Mutating a minibinder against dTDP-glucose pyrophosphorylase

The target is dTDP-glucose pyrophosphorylase from Lactobacillales.

Target sequence: MTEIVIPLTAFILPMKKQGKMRLVKMTLNNWIMIHGMRAGRMIANKRKHQIQAKIMPLVDQAMVDGLAPIGAKTKFKFDWYLPDRRTDLDNWTFTHKFIFDAFQASSVRGQVFMPNDNLNFVVATYDDFRGIDKDNPRVEINWEN

Starting binder sequence: WSAFNIGRVFRALVAELQLATRGILEDDDGDSADEKRASIEEAARWFAKSFRQIVAIYERYAR

Structure prediction before any mutation:
């Protein structure tokens, strides 16, 4: 079985927004907002690395436990269990960017989990809203190749 | 989960908490000491919730 499960808290960062401490979901709208800020490119890069640091150990551990690296054209299925209805699915699916970046950055025993996210490796992504899970919001990622 | 990889996640969350806390304390926006403490406490609750949610993923798929 090929599966990675990522808690959505990986994409939520404590940041100052509009003068207040906020838990900011790094979804499409907030990513765009950050790039519009002074020094926005540097801030966005830092936040991306913070997100990757939470995802990469999950991927690395799965590989230690026997998950095979992505070595061929792959179709990915994302099943979303959201914390609430306030953020649309299309905003959450933007986080594919961070997920695939983490897949490319993760390696165990000299094997990178996914060599690249181009069309030699990622040929389809499917996204389903599966429901609300306030206690364990997550995305369950399955694939076949 | 190995202790090594859960430790990596814990350290990542601690670094995020430290960055947020430093931002709160260094901000010259006129917030009182009580308001700054409340913001730090909110960030600490996020840390605890985040770590708990990650451990829950481990518990679902580690067996």

Every structure here is a computed model of target and binder, and every binding outcome is a prediction rather than a measurement.

1. Problem: The starting binder is the first template, meaning the best design so far. Its L19 rests against target K46, and its W46 against target P14 and L23. Would L19E/W46F help or hurt the interaction?

Solution: Help, according to the prediction, and this variant becomes the template. E19 forms salt bridges with target K46 and R47 and a hydrogen bond with target Q50. F46 keeps the tryptophan's partners and adds target I12. An acid plausibly suits the basic patch better than leucine does, but neither mutation can be credited separately.

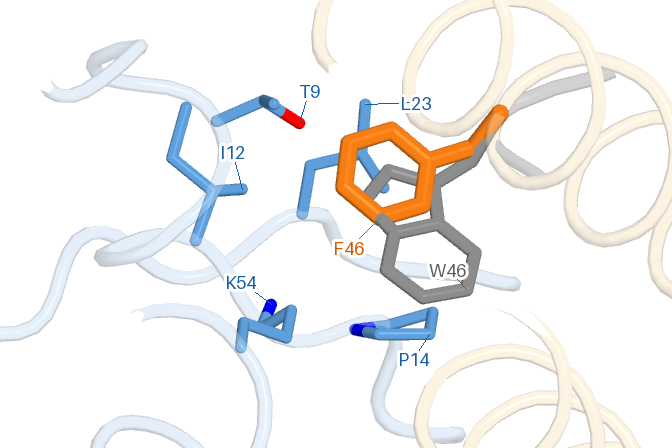
W46F near target I12, P14 and L23, with the old side chain gray, the new one orange and target residues blue. These views use one predicted model apiece and draw its polar contacts as dashes; the text follows the consensus of the predictions, so the two can differ.

2. Problem: Binder A12 touches target A53, and binder S50 contacts and hydrogen bonds to target T9. Does A12V/S50N reduce the binder's affinity?

Solution: Yes, predicted affinity decreases, so the template stays. Both new residues keep the same partners, but binder N5 loses its packing against target P57 and Q61. The larger side chains may shift how the helices sit.

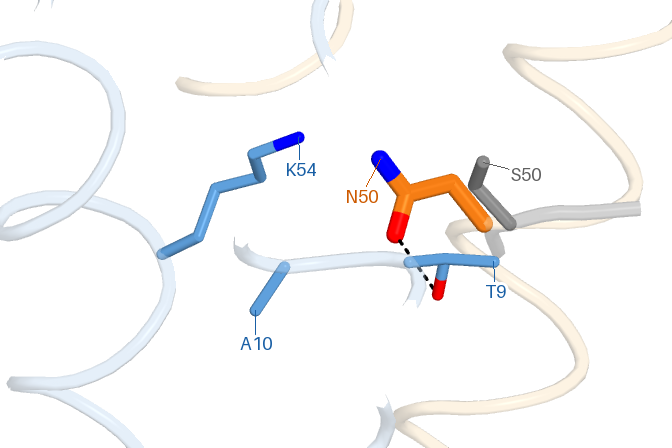
S50N beside target T9, A10 and K54.

3. Problem: Binder W1 only grazes target Q61, while binder R8 lies against target P57 and forms a salt bridge with target D60. Evaluate W1Y/R8E against the template.

Solution: It is predicted to underperform and is dropped. Y1 settles against target Q61, but E8 loses the salt bridge and hardly reaches target P57. Binder N5 and A12 also lose packing. Repulsion between E8 and target D60 is a plausible cause, though W1Y may contribute.

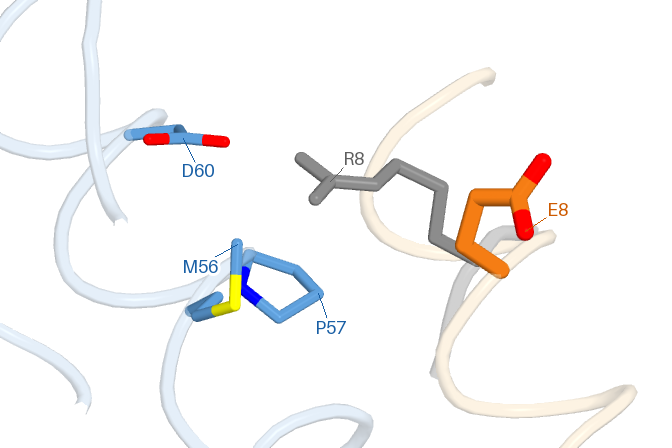
R8E beside target M56, P57 and D60.

4. Problem: R8Q alone replaces the binder arginine that contacts target P57 and D60. Can you tell whether it damages the interface?

Solution: Yes, modelled binding suffers, and R8 stays. Q8 still lies against target P57, but a neutral amide cannot form the salt bridge to target D60. That charge pair appears to matter in this template.

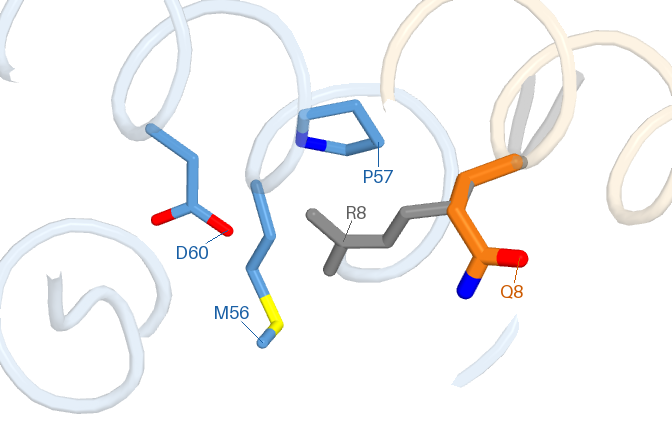
R8Q beside target M56, P57 and D60.

5. Problem: I54, on the binder's second helix, makes only glancing contact with target P7 and L58. Would I54H help or hurt?

Solution: It is predicted to help, and it joins the template. H54 fits against target P7, K54 and L58, and binder K49 gains a hydrogen bond to the backbone of target K134. The flat ring seems to fill this space better than isoleucine, outweighing losses elsewhere, such as the salt bridge from binder D29 to target K16.

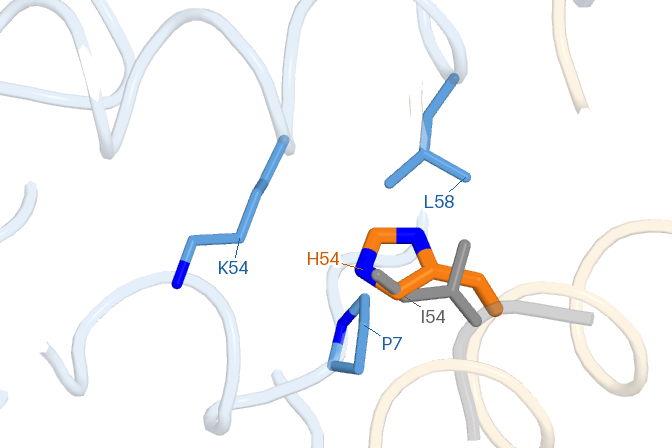
I54H among target P7, K54 and L58.

6. Problem: N5, on the binder's first helix, touches target P57 and Q61 and hydrogen bonds to the latter. Does N5W reduce affinity?

Solution: Yes, computed affinity falls, so N5 stays. W5 keeps those contacts, but binder K49 and Q53 lose their hydrogen bonds to the backbone of target K134 and D135. The local contacts do not explain the result; perhaps accommodating tryptophan disturbs the other helix.

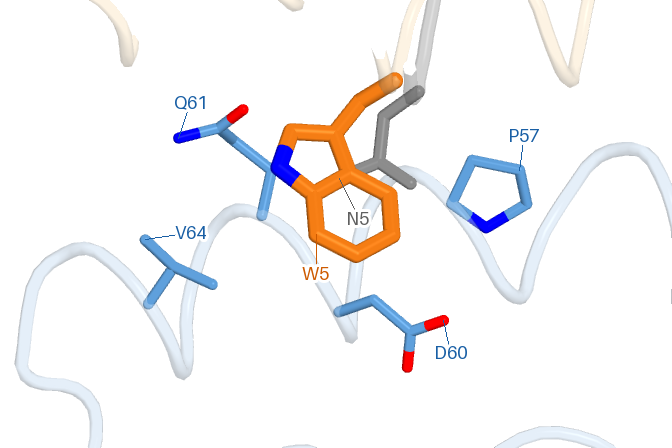
N5W near target P57, D60, Q61 and V64.

7. Problem: A20, on the binder's first helix, sits against target P14. Evaluate how A20E compares with the template.

Solution: It is expected to underperform and is set aside. E20 touches target P14 and M15, hydrogen bonds to the backbone of target K16 and pairs with target R47. Meanwhile, binder E19 loses its links to target R47 and Q50, and binder D31 its salt bridge to target K20. The adjacent glutamates may compete for one arginine, so new contacts displace useful old ones.

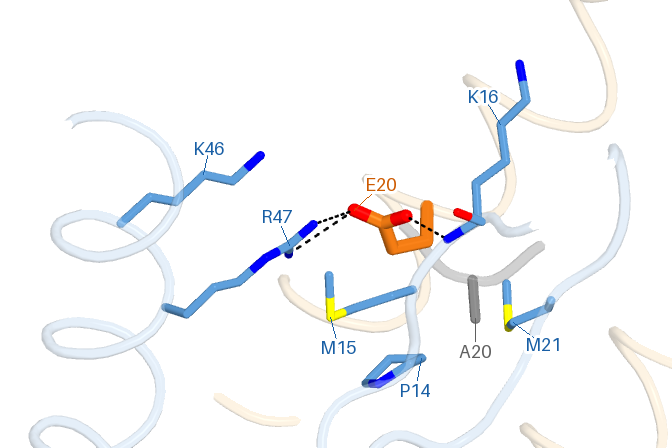
A20E near target P14, M15, K16 and R47.

8. Problem: Binder E16 touches target P14 and forms a salt bridge with target K54. Binder Y58 lies against target P57, L58 and Q61, hydrogen bonding to the backbone of the first two. Does E16K/Y58H damage the interface?

Solution: Yes, predicted binding suffers severely, and the template stands. The variant cannot be placed reliably on the target, so its contacts are unknown. A lysine facing target K54 would probably replace attraction with repulsion, but the share due to Y58H cannot be separated.

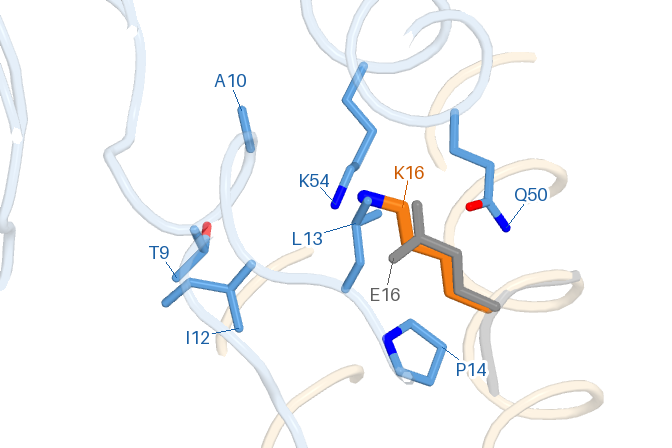
E16K, with the variant laid onto the template's pose, near target P14, Q50 and K54.

9. Problem: Binder S2 hydrogen bonds to target Q61, and binder L13 leans on target K54. Would S2A/L13M help or hurt?

Solution: Hurt, in the model, so neither mutation is kept. A2 bonds to target Q61 through its backbone, and M13 still meets target K54. However, binder H54 loses its packing with target L58, and binder D31 its salt bridge with target K20. These indirect losses may account for the decline.

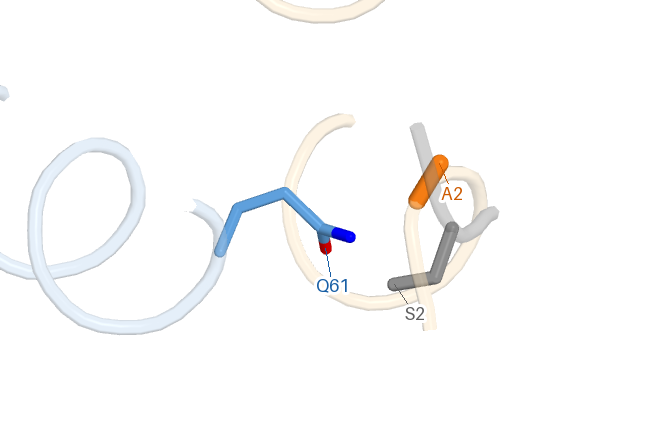
S2A beside target Q61.

10. Problem: The methyl group of binder A20 rests on target P14. Does A20T reduce affinity?

Solution: No, predicted affinity is about steady, and the template is unchanged. T20 just brushes target P14, M21 and L23. A small, neutral side chain seems to be tolerated here without adding anything useful.

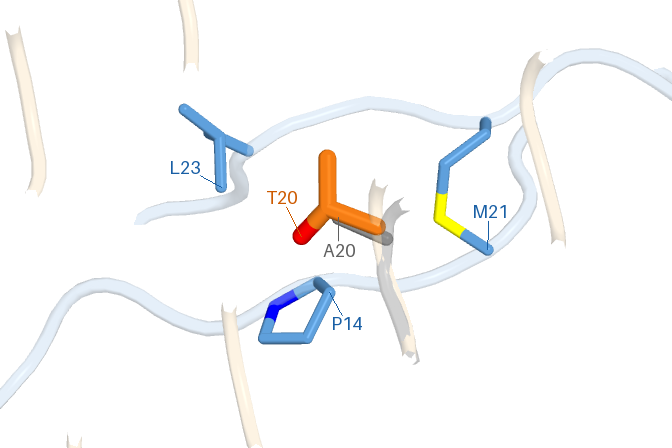
A20T near target P14, M21 and L23.

11. Problem: On the binder's second helix, S39 has no consistent target contact, while Y58 touches target P57, L58 and Q61 and hydrogen bonds to the target backbone. Evaluate S39R/Y58L against the template.

Solution: It is predicted to outperform the template and replaces it. R39 hydrogen bonds to the backbone of target M21 and lies against target K20, despite their like charges. Binder L58 gives up the tyrosine's hydrogen bonds but still meets target L58 and Q61, and the backbone of binder A62 gains a bond to target D65. Arginine's reach, leucine's fit or both could be responsible.

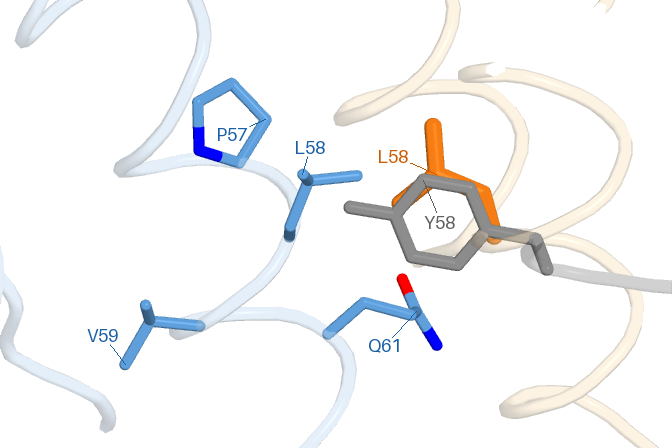
Y58L beside target P57, L58 and Q61.

12. Problem: Binder A12 contacts target A53, and binder S50 hydrogen bonds to target T9. Can you tell whether A12W/S50Y damages the interface?

Solution: Yes, modelled binding suffers greatly, and the variant is dropped. W12 still touches target A53. Y50 meets target P7, T9 and K54 but lacks the hydrogen bond, and binder W1 and L13 lose contact with target V64 and K54, respectively. Together with variant 2, this suggests that at least one of the two positions needs to stay small.

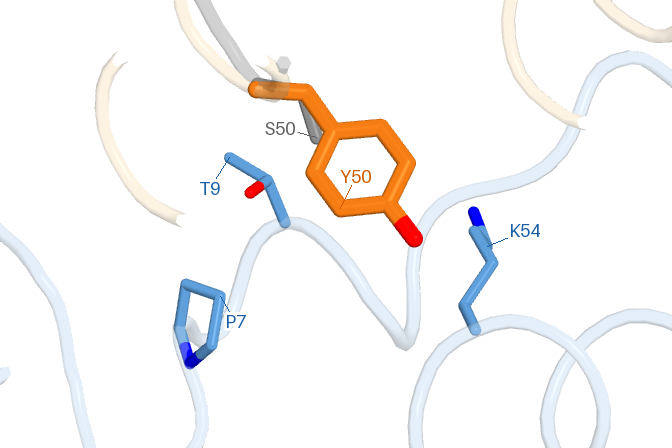
S50Y among target P7, T9 and K54.

13. Problem: Binder R8 touches target P57 and pairs with target D60, while D29, in the binder's connecting loop, pairs with target K20. Would R8Q/D29G help or hurt?

Solution: Neither, really, by prediction, so the template stays. Both salt bridges disappear: Q8 only skims target P57, and G29 has no stable partner. R8Q alone was unfavorable in variant 4, so either the newer template depends less on R8 or the glycine compensates. The contacts do not settle which.

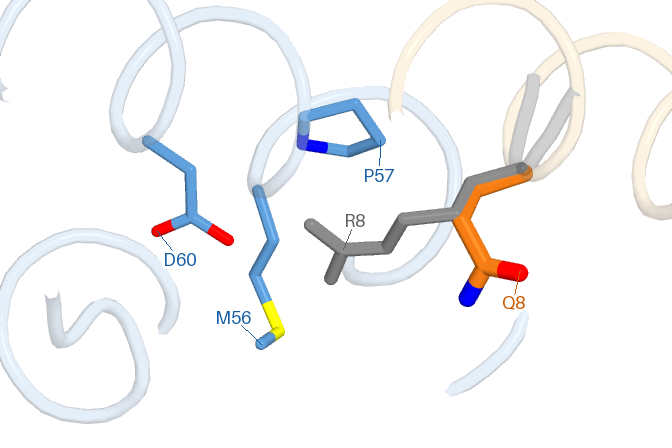
R8Q near target M56, P57 and D60.

14. Problem: Binder N5 touches target P57 and hydrogen bonds to target Q61. In the binder's loop, D27 pairs with target K16, touches target K20 and M21, and bonds to the latter's backbone. Does N5L/D27T reduce affinity?

Solution: No, computed affinity stays about level, and the template is retained. L5 lies along target P57, D60 and Q61, and T27 against target K16. This packing, with a new hydrogen bond from binder S2 to target Q61, may offset the lost polar contacts.

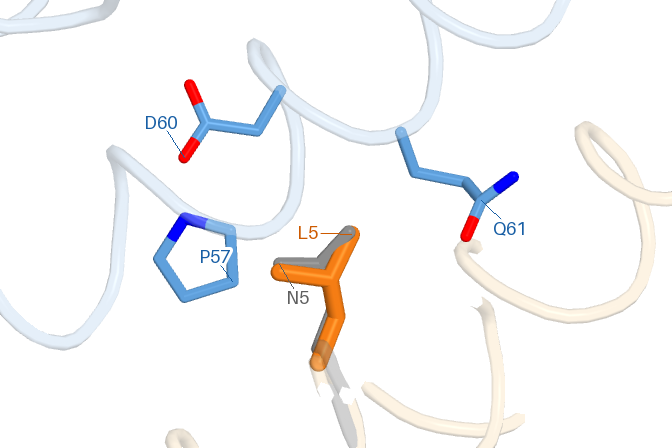
N5L beside target P57, D60 and Q61.

15. Problem: Again, binder N5 contacts target P57 and Q61, and binder D27 contacts target K16, K20 and M21. Evaluate N5L/D27Y against the template.

Solution: It is predicted to underperform by a wide margin and is discarded. No dependable binding arrangement emerges. Since it differs from variant 14 only at binder position 27, the tyrosine is implicated, at least alongside L5. Its ring may be too large for the place where the loop meets the target.

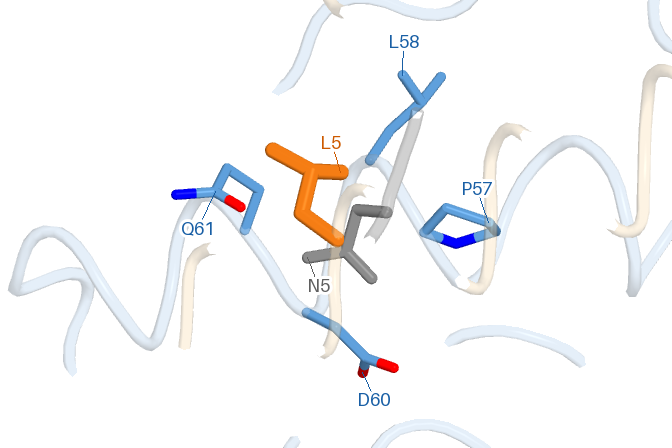
N5L, with the variant laid onto the template's pose, near target P57, D60 and Q61.

16. Problem: Binder N5 and R8 both touch target P57, and they bond to target Q61 and D60, respectively. Does N5F/R8Q damage the interface?

Solution: No, binding is expected to hold, though the template stays. F5 spreads across target P57, D60, Q61 and V64, while Q8 scarcely reaches target P57. Broader packing may make up for the lost bonds. The result also suggests that an aromatic ring alone was not the trouble with N5W.

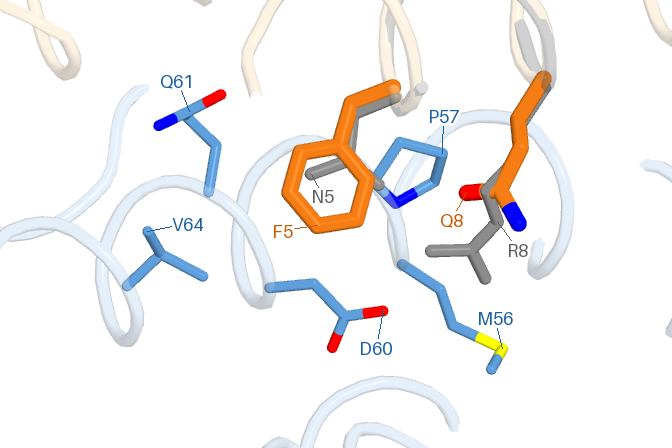
N5F/R8Q near target P57, D60, Q61 and V64.

17. Problem: F47, on the binder's second helix, rests against target L23. Would F47Y help or hurt?

Solution: Neither, in the model, so F47 remains. Y47 keeps the contact with target L23. Elsewhere, binder R60 gains a salt bridge to target E3, and binder W1 loses contact with target V64. The ring probably does the work, since the added hydroxyl finds no target partner.

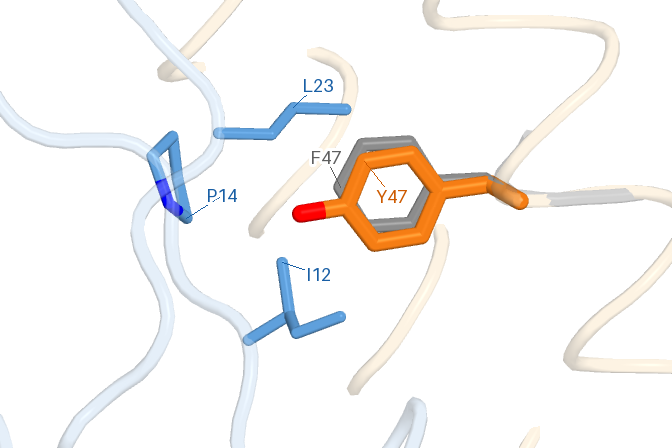
F47Y near target I12, P14 and L23.

18. Problem: Binder K49 touches target D135 and hydrogen bonds to the backbone of target K134. The backbone of binder A62 bonds to target D65. Does K49M/A62L reduce affinity?

Solution: No, predicted affinity is roughly unchanged, and the template stands. Both hydrogen bonds go, leaving M49 in faint contact with target T9 and L62 with target D65. Those bonds may contribute little, or a new salt bridge from binder R60 to target E3 may compensate.

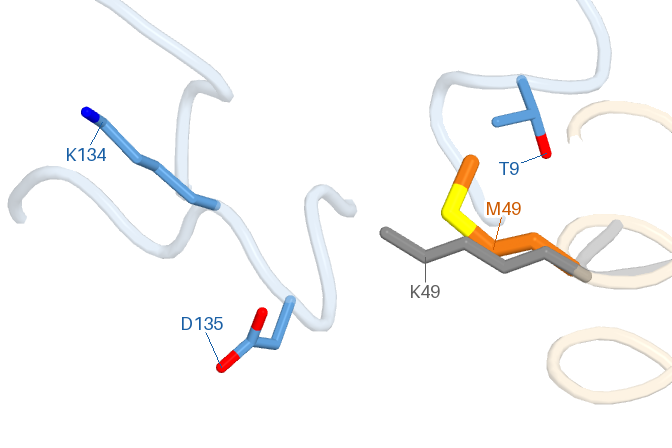
K49M near target T9, K134 and D135.

The best design overall is variant 11, which carries L19E/S39R/W46F/I54H/Y58L and is predicted to bind far better than the start.

Final binder sequence: WSAFNIGRVFRALVAELQEATRGILEDDDGDSADEKRARIEEAARFFAKSFRQHVAILERYAR

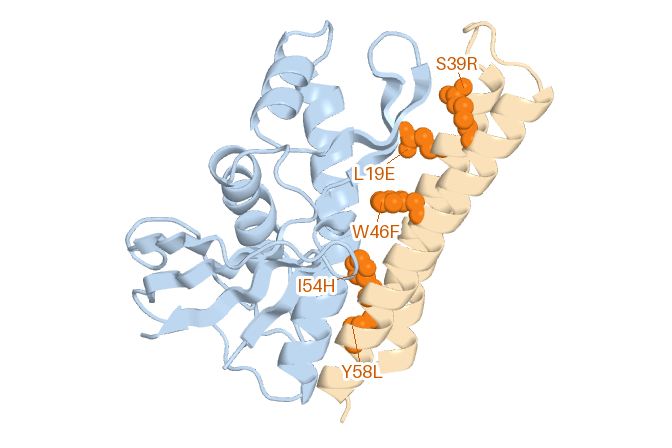
The whole final complex, with the target pale blue, the binder pale orange and side chains that differ from the start as orange spheres.

Along the binder's first helix, the predictions favor acids facing the target's basic residues: E16 opposite target K54, and E19 opposite target K46 and R47. Binder position 20, against target P14, does best small and neutral. In the loop, binder D27, D29 and D31 meet target K16 and K20, although variants carrying D27T or D29G hold their ground.

Along the second helix, the predictions favor H54 against target P7, K54 and L58, the only gain traced to a single mutation. They also favor F46 near target I12 and L23, R39 reaching the backbone of target M21, and leucine at 58 against target L58 and Q61, though each arrived with a second mutation. Either phenylalanine or tyrosine serves at binder position 47, and positions 49 and 62 appear tolerant.

In the binder, the predictions argue against tryptophan at 5, glutamate at 20, tyrosine at 27 and enlarging A12 and S50 together, as well as the pairs E16K/Y58H, W1Y/R8E and S2A/L13M. Arginine remains the safer choice at 8, opposite target D60, though its value depends on the surrounding sequence.